# Mutating an antibody Fv against a Collierbacteria deaminase

The target is a CMP/dCMP-type deaminase domain-containing protein from Candidatus Collierbacteria.

Target sequence: MPILLELADRLREARVFSYAPVTDYHVGASILAVSGRICDGANIEIVTLSETGHAEEMAAKSLVMAGEIQLSGRRFIKAVAVCSEGKTAPCGRCRQILEEFCDNCLVIKVDLEENILRISSLERLLPDAFGPSTLGID

Starting Fv, numbered sequentially along each chain: VH: QVQLVQSGSELKKPGASVKVSCKASGYTFTFYVIHWVRQAPGQGLEWMGWIGVEKGKTTYADDFKGRFVFSLDTSVSTAYLQISSLKAEDTAVYYCARAYSLLQNLQYWGQGTLVTVSS VL: DIVMTQSPLSLPVTPGEPASISCKSSQSLLDEDDIIYYLAWYLQKPGQSPQLLIYWASYLLSGVPDRFSGSGSGTDFTLKISRVEAEDVGVYYCKQSLKPDAFGQGTKLEIK

The predicted pose of the binder on its target:
């Protein structure tokens, strides 16, 4: 499990790049690909809030831009770490994005203020989720 | 290289106050909470609570809500435990501790501070 | 509040023999959405501060001898030492970190 602790440690650095001038709500994320590559993300809050970029999404897209789909296929995510205040799981939108690229991946929820780390899986978080499998797409 | 160094032993009378210090080094102080743990003579470990260093948020175990106050001085990387209205039953070794990475599993411990309360 | 109950409270052992310490929680240490048990084991040697041995019920901290092992699920957890050595003397504590935290009452391991 040392790699999972490494993902959690990267969240502090990732969160520093967060842009949240309205809410002051800063989120960091790190995603471990099955290849062993790790990419980070941070939220980018937009004034209208509905256009806000999420940390988990940024990390996943960074892995896509790094060529991970070509290297490892669509199901390239092994583990996702995310931090916010509290033991917050990825939001519904981020869970759907992760469902696209995840095959029973680990989800690490981190509260950096209280140093609380919780480990779940996407299946536990989205037991009835709508996704590619629901439509017969894999 | 992570070190937590606590202040020396204290001898106090009932009704007095004491402030135990815990100076941290070898890491970024604001990244990790500080836990406090009590051990009365001949007794087991009791988790007292923690203080978040970034925002100073505190969590106290039920038995320690009231006379026990956690605080920080981030300018000197130091956490404090203050105990007011001391009772004989407060006689104990008080430890500060820091988690292993972001786990709530306490790898780094101070040396302990004995507080003795006697008439 | 989660109450942690250890047994035995005192454990005399002949050097080289195995030892087993039980820890039971008053409620499951698996959070509804989680897949890990938030239980740790500590050793306090005579005159020393406690030291972490095992986290997440079964994961050895780096540098802990492999004669130590942890197991269990739900509410029932066990620390085992395959062959006790003189340096293993002390008080062993389990601790939950699910809500928020609590220690067991301790098990004193002694060489007889």
């Amino acid at each position: 499990m040392p790699i999972l602790l490494e993902l959690a440690d990267r969240l502090r650095e990732a969160r520093v790049f967060s842009y949240a001038p309205v809410t002051d709500y800063h989120v960091g994320a790190s995603i471990l690909a099955v290849s062993g590559r790790i990419c980070d993300g941070a939220n980018i809050e937009i004034v209208t809030l509905s256009e806000t970029g999420h940390a988990e999404e940024m990390a996943a897209k960074s892995l896509v831009m790094a060529g991970e789909i070509q290297l490892s296929g669509r199901r390239f995510i092994k583990a996702v770490a995310v931090c916010s205040e509290g033991k917050t799981a990825p939001c519904g939108r981020c869970r759907q994005i992760l469902e696209e690229f995840c095959d029973n991946c680990l989800v690490i929820k981190v509260d950096l203020e209280e140093n609380i780390l919780r480990i779940s899986s996407l299946e536990r978080l989205l037991p009835d989720a709508f996704g590619p499998s629901t439509l017969g797409i894999d | 290289q992570v070190q937590l160094v606590q202040s020396g032993s204290e001898l106090k009378k009932p009704g007095a106050s004491v402030k135990v210090s815990c100076k941290a080094s070898g890491y970024t102080f604001t990244f990790y909470v500080i836990h406090w743990v009590r051990q009365a003579p001949g007794q087991g470990l009791e988790w007292m609570g923690w203080i978040g260093v970034e925002k100073g948020k505190t969590t106290y175990a039920d038995d320690f809500k009231g006379r026990f106050v956690f605080s920080l001085d981030t300018s000197v990387s130091t956490a404090y435990l203050q105990i007011s209205s001391l009772k004989a039953e407060d006689t104990a070794v008080y430890y500060c501790a820091r988690a292993y990475s972001l786990l709530q599993n306490l790898q780094y411990w101070g040396q302990g501070t004995l507080v003795t309360v006697s008439s | 509040d989660i109450v942690m109950t250890q047994s035995p409270l005192s454990l005399p052992v002949t050097p080289g023999e195995p030892a087993s310490i039980s820890c039971k929680s008053s409620q499951s240490l698996l959070d509804e959405d989680d897949i890990i048990y938030y239980l740790a084991w500590y050793l306090q040697k005579p005159g020393q501060s406690p030291q972490l041995l095992i986290y997440w019920a079964s994961y050895l901290l780096s540098g802990v001898p492999d004669r130590f092992s942890g197991s269990g699920s739900g509410t029932d957890f066990t620390l085992k030492i395959s062959r006790v050595e003189a340096e293993d003397v002390g008080v062993y504590y389990c601790k939950q970190s699910l809500k928020p935290d609590a220690f067991g009452q301790g098990t004193k391991l002694e060489i007889k």

All structures and changes in binding here are predicted rather than measured.

## Step 1: heavy-chain F31R, K55R, G56D; light-chain I36H

Q: How does the starting design, our first template, take these CDR-H1, H2 and L1 mutations?

A: Predicted affinity falls sharply, and no reliable pose emerges. Heavy-chain F31 packs against target R12 in the template, so an arginine there may be repelled, though any of the mutations could contribute.

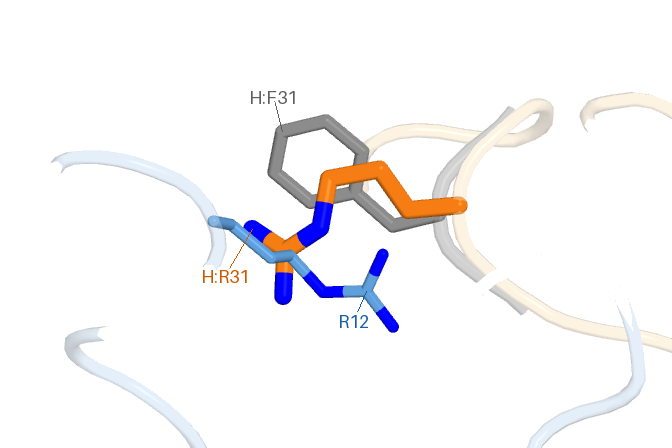
Heavy-chain F31R near target R12, overlaid on the template's pose, with the old side chain gray, the new orange and target residues blue. In every panel, a dashed line is a polar contact in that particular model; the description keeps to bonds found in a majority of the models.

## Step 2: heavy-chain Y32K, V33T, K57E

Q: What happens when CDR-H1 turns more polar and a CDR-H2 charge flips?

A: Computed binding goes down steeply, leaving the pose uncertain. In the template, heavy-chain V33 packs against target E114 and N115, and heavy-chain K57 forms a salt bridge with E114. K57E plausibly turns that attraction into repulsion.

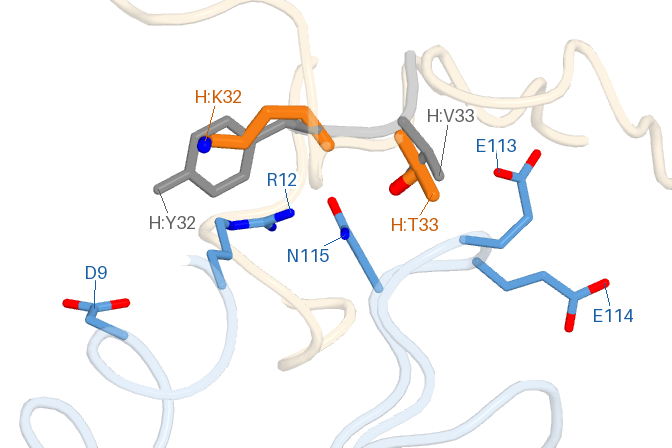
Heavy-chain V33T and Y32K overlaid on the template's pose, near target D9, R12, E114 and N115.

## Step 3: heavy-chain G52R, K55R, L102S

Q: What do arginines in CDR-H2 and a serine in CDR-H3 do?

A: They are predicted to boost binding, and this becomes the template. Heavy-chain positions 52 and 55 leave target E113 to form salt bridges with target E85, despite the like-charged R15 nearby. Heavy-chain S102 gives up leucine's packing on target L112, N115 and L117 but hydrogen-bonds to target R12 and the A8 backbone. Either change could drive the gain.

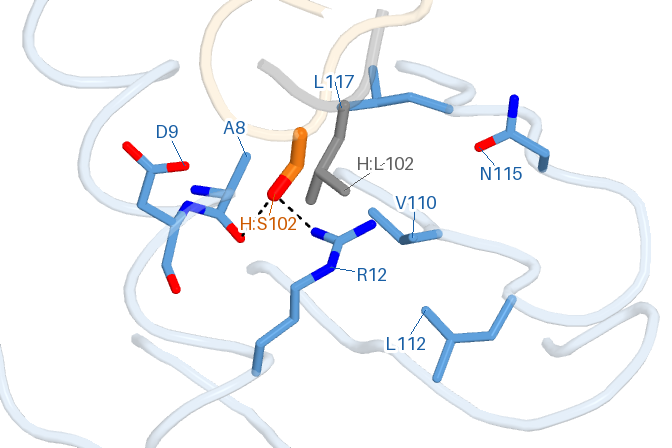
Heavy-chain L102S with target A8, R12, L112, N115 and L117.

## Step 4: heavy-chain Y100K, L103F; light-chain I36V, Y59P

Q: What comes of reshaping nonpolar contacts in CDR-H3, L1 and L2?

A: This variant is expected to be a weaker binder. Heavy-chain positions 100 and 103 both stop packing on target L5, while the light-chain replacements still touch target I119 and M1. Uncovering that leucine may be the cost.

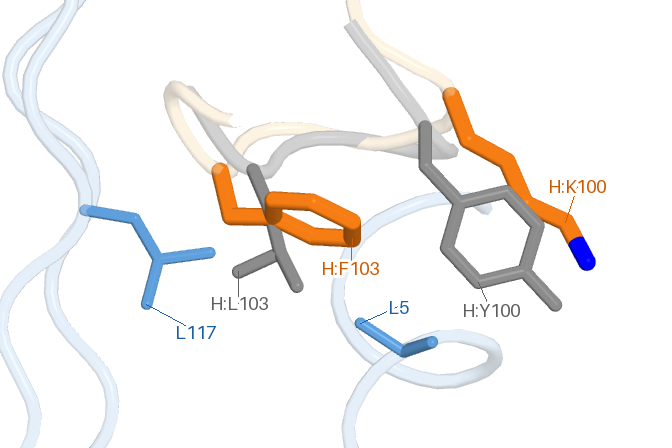
Heavy-chain L103F and Y100K with target L5 and L117.

## Step 5: heavy-chain F31R, K57L, S102L

Q: How does this template respond to one mutation in each heavy-chain CDR?

A: Predicted affinity plunges, with no dependable pose. Arginine again replaces a ring that lay against target R12. K57L removes the charge paired with target E113 and E114, and S102L removes the hydroxyl near R12. Their effects cannot be separated.

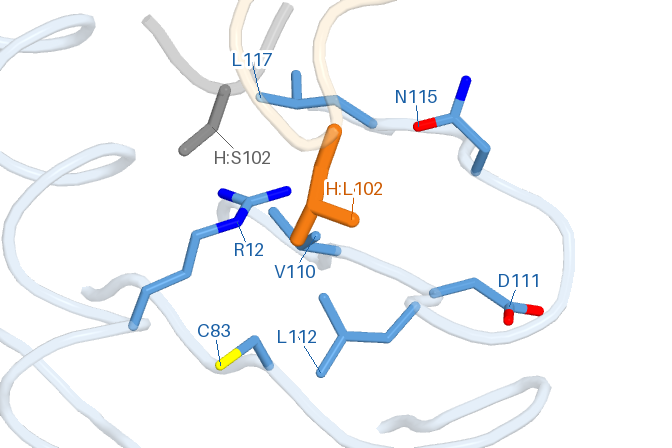
Heavy-chain S102L overlaid on the template's pose, near target R12, V110, L112 and L117.

## Step 6: heavy-chain W50E, R55N, K57L

Q: What if CDR-H2 becomes less positive?

A: This is predicted to diminish binding greatly, and the pose is unresolved. Heavy-chain R55 and K57 can no longer pair with target glutamates, and an acid replaces the tryptophan that packed on target E114 and N115. This acidic surface probably needs positive partners.

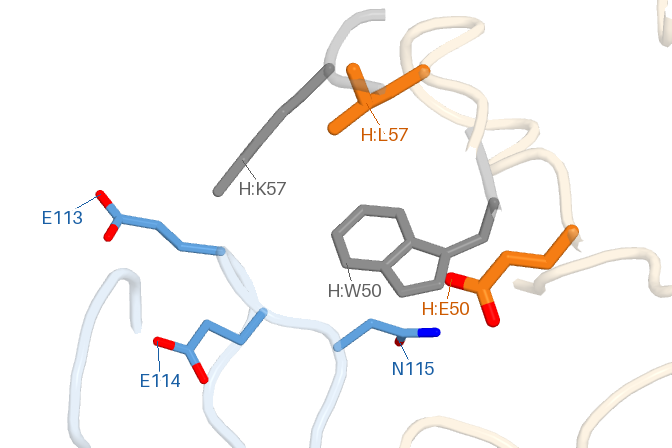
Heavy-chain W50E and K57L with target E113, E114 and N115.

## Step 7: heavy-chain F31L

Q: What does a smaller hydrophobic residue do in CDR-H1?

A: Computed binding goes up, and F31L joins the template. Phenylalanine touched target R12, E13 and V16, whereas leucine packs only on E13. Heavy-chain R55 gains a salt bridge to target D24, while heavy-chain S102 loses hydrogen bonds. The contacts give no clear reason, but the gain belongs to this mutation.

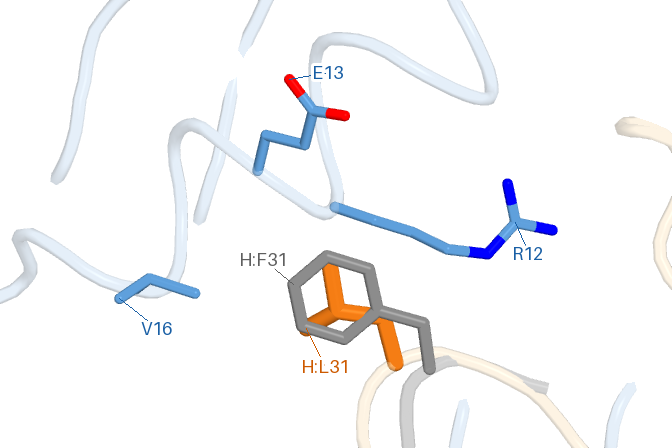
Heavy-chain F31L with target R12, E13 and V16.

## Step 8: heavy-chain R52K; light-chain D33N, Y55D, Y59G

Q: How does a CDR-H2 lysine fare alongside mutations in CDR-L1, L2 and the framework?

A: Predicted affinity drops steeply, and no trustworthy pose remains. Light-chain Y55 and Y59 pack on target L5 and M1 in the template, a nonpolar patch that aspartate and glycine likely cover poorly. Lysine may also fail to reproduce heavy-chain R52's pairing with target E85.

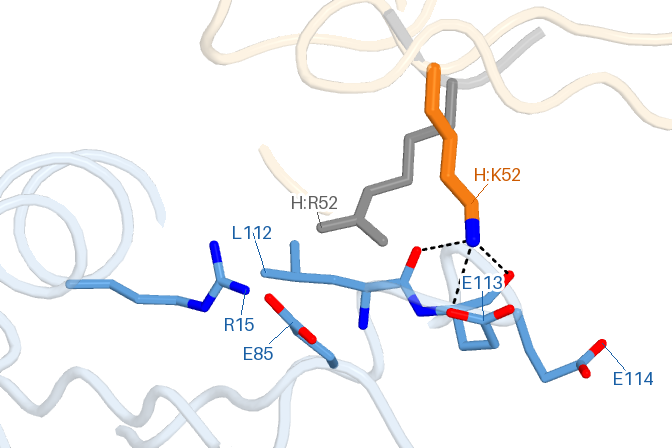
Heavy-chain R52K with target R15, E85, L112 and E113.

## Step 9: heavy-chain V33H, L103T, Q104N; light-chain D34S

Q: What do these polar side chains bring to CDR-H1, H3 and L1?

A: The result is expected to be a stronger binder and becomes the template. Heavy-chain N104 trades packing on target I116 for hydrogen bonds to target N115. Heavy-chain H33 stays against N115, while T103 largely withdraws. Light-chain S34 gives up a salt bridge to target R118 but hydrogen-bonds to the target's I119 backbone. The new bonds may outweigh the losses, though no mutation is isolated.

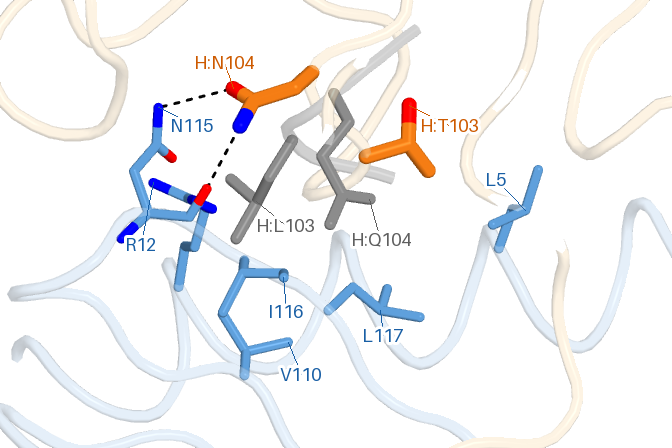
Heavy-chain L103T and Q104N with target R12, V110, N115 and I116.

## Step 10: heavy-chain S101L, S102D; light-chain Y59K, S97R

Q: What follows from replacing serines in CDR-H3 and L3, plus a CDR-L2 tyrosine?

A: Computed binding goes down sharply. Heavy-chain D102 gains a salt bridge to target R12, and light-chain R97 reaches the target backbone at E114 and N115. However, heavy-chain positions 101 and 102 lose their hydrogen bonds to the target's helical backbone, and N104 loses those to N115. That network may matter more than the additions.

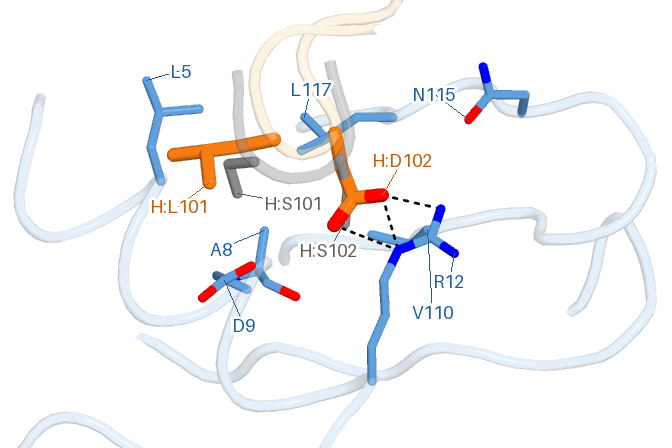
Heavy-chain S102D and S101L with target L5, A8, D9 and R12.

## Step 11: heavy-chain H33N, R52S, R55K, Y100T

Q: What happens with smaller side chains across the heavy-chain CDRs?

A: Predicted affinity falls. Heavy-chain S52 loses contact, and K55 keeps target E85 but not D24. Heavy-chain N33 only grazes target N115, and T100 leaves target L5. These side chains probably lack the reach.

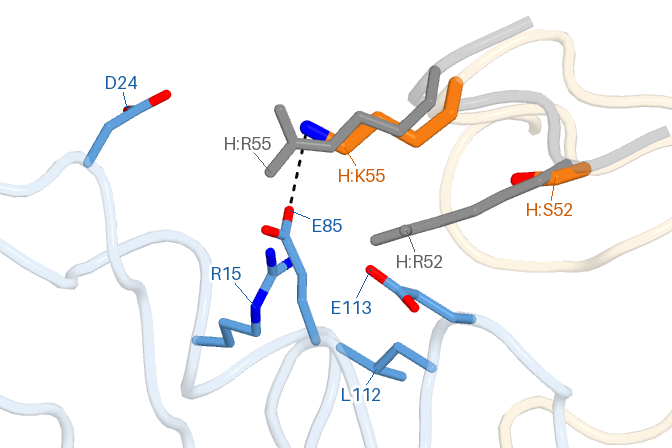
Heavy-chain R55K and R52S with target R15, D24, E85 and L112.

## Step 12: heavy-chain W50H, R52K; light-chain D31R, I35V

Q: How do these CDR-H2 and L1 mutations combine?

A: They are predicted to diminish binding substantially. Heavy-chain H50 loses target N115, and K52 switches from target E85 to E113. Light-chain V35 loses target I137. Light-chain D31R replaces a salt bridge to target R118 with a positive charge near both R118 and K87, a likely repulsion.

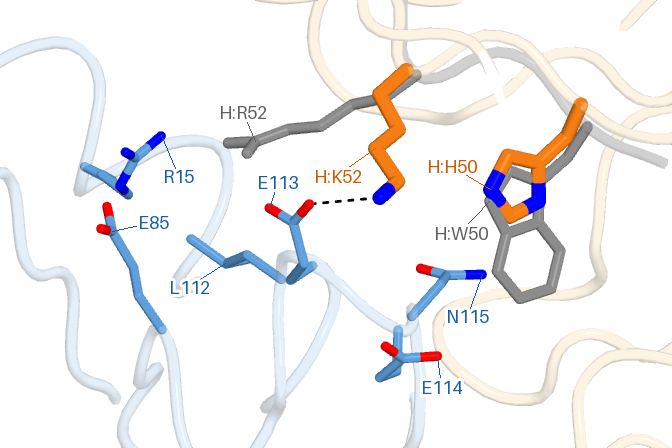
Heavy-chain R52K and W50H with target E85, E113 and N115.

## Step 13: heavy-chain R52K, R55L; light-chain D31P, Y55W

Q: What if both CDR-H2 arginines change, along with CDR-L1 and the framework?

A: This is expected to be a much weaker binder. Heavy-chain K52 and L55 both move to target E113, leaving E85 and D24. Light-chain P31 loses target R118, while W55 still covers target M1 and L5. The original charge pairs seem hard to replace.

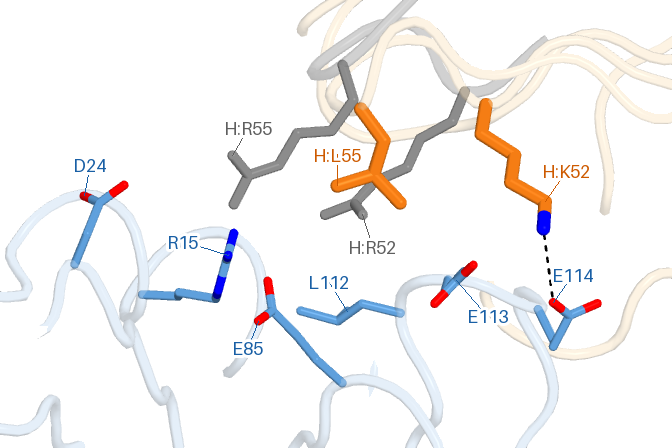
Heavy-chain R52K and R55L with target D24, E85, E113 and E114.

## Step 14: light-chain L60R

Q: Does a positive charge here in CDR-L2 matter?

A: Computed binding is essentially unchanged, and the template stays. Neither side chain makes lasting contact with the target, which probably explains the indifference.

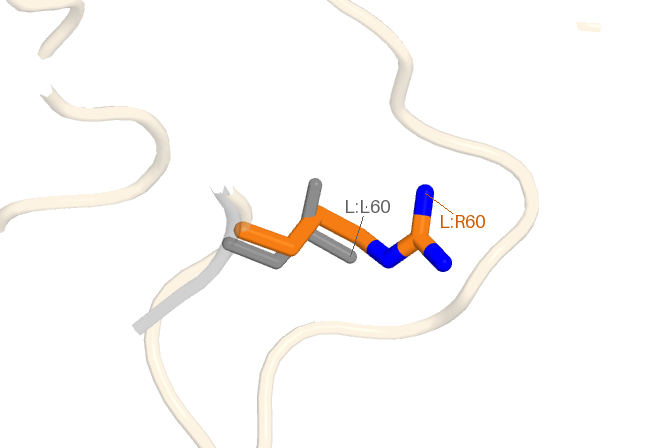
Light-chain L60R, with no target residue close enough to draw.

## Step 15: heavy-chain T28I, Y32L, H33Y, L106I

Q: What do more hydrophobic CDR-H1 residues and a CDR-H3 isoleucine do?

A: Predicted affinity declines. Heavy-chain Y33 adds hydrogen bonds to the target backbone at L112 and E113, but heavy-chain L32 lacks the hydroxyl that bonded to target D9, possibly the greater loss. Neither new isoleucine holds a contact.

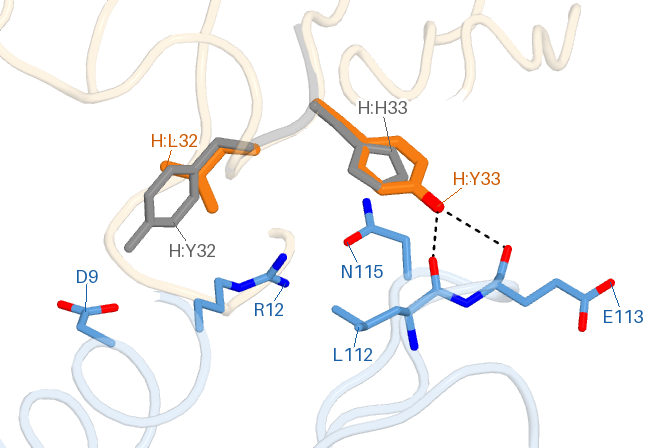
Heavy-chain H33Y and Y32L with target D9, R12, L112 and E113.

## Step 16: heavy-chain A99N

Q: What does an amide do at the base of CDR-H3?

A: Computed binding goes down. Alanine makes no steady contact, and asparagine only brushes target N115. Meanwhile, heavy-chain Y32 and S102 stop packing on target R12 and A8, respectively, suggesting that the extra bulk shifts the loops.

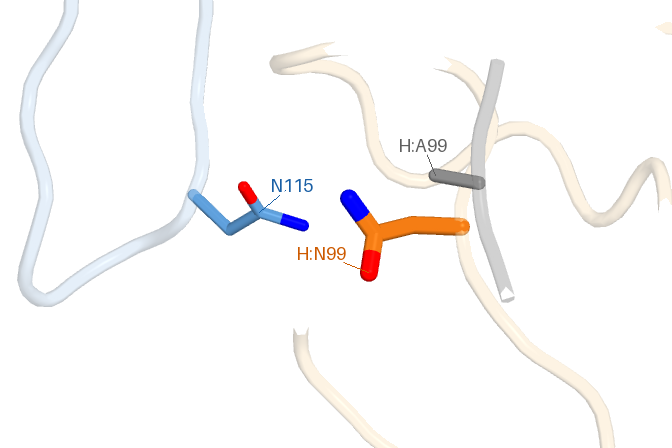
Heavy-chain A99N with target N115.

## Step 17: light-chain E32S, D33E, Y38Q

Q: How does CDR-L1 respond to these polar swaps?

A: Predicted affinity holds about level, so the template stays. Light-chain S32 gains a backbone hydrogen bond to target R124, while E33 loses the salt bridge to target K87 and Q38 loses target L117. Gains and losses may cancel.

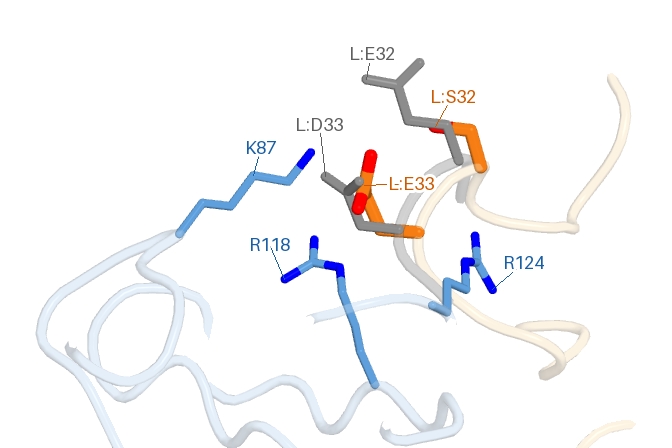
Light-chain D33E and E32S with target K87, R118 and R124.

## What the predictions favor

The best design comes from step 9 and carries heavy-chain F31L, V33H, G52R, K55R, L102S, L103T and Q104N, plus light-chain D34S. It has a confidently modelled interface and is expected to bind far more strongly than the start.

Final sequences: VH: QVQLVQSGSELKKPGASVKVSCKASGYTFTLYHIHWVRQAPGQGLEWMGWIRVERGKTTYADDFKGRFVFSLDTSVSTAYLQISSLKAEDTAVYYCARAYSSTNNLQYWGQGTLVTVSS VL: DIVMTQSPLSLPVTPGEPASISCKSSQSLLDEDSIIYYLAWYLQKPGQSPQLLIYWASYLLSGVPDRFSGSGSGTDFTLKISRVEAEDVGVYYCKQSLKPDAFGQGTKLEIK

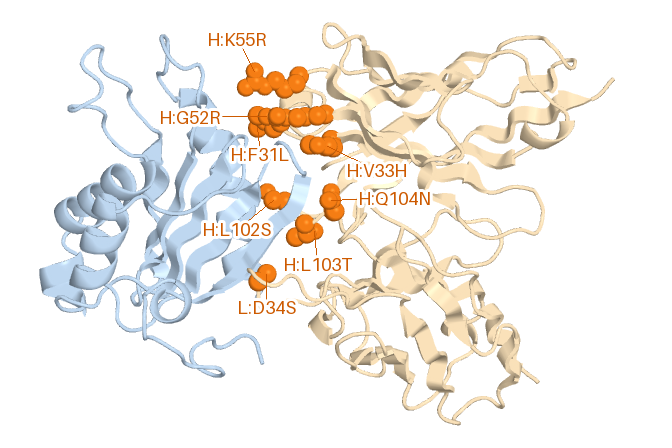
The final complex, with the target pale blue, the binder pale orange and mutated side chains as orange spheres.

Since most mutations come in groups, these preferences are largely inferred. On the heavy chain, the predictions favor arginines at 52 and 55 for the target's acidic E85 and D24, with lysine kept at 57. Along the target helix from L5 to E13, they favor heavy-chain L31, Y32 and the small hydrogen-bonding serines at 101 and 102. Target N115 suits packing from heavy-chain W50 and H33 and an amide at 104.

Target M1 and L5 call for aromatic cover from heavy-chain Y100 and light-chain Y55, W56 and Y59. Along the target's I116 to I119 strand, light-chain S34 and I35 bond to the backbone, I35 and I36 supply nonpolar packing, and D31 pairs with R118.

The predictions argue against positive charge at position 31 of either chain, acids in place of heavy-chain W50 or K57, lysine at heavy-chain 52, and extra bulk at heavy-chain 99.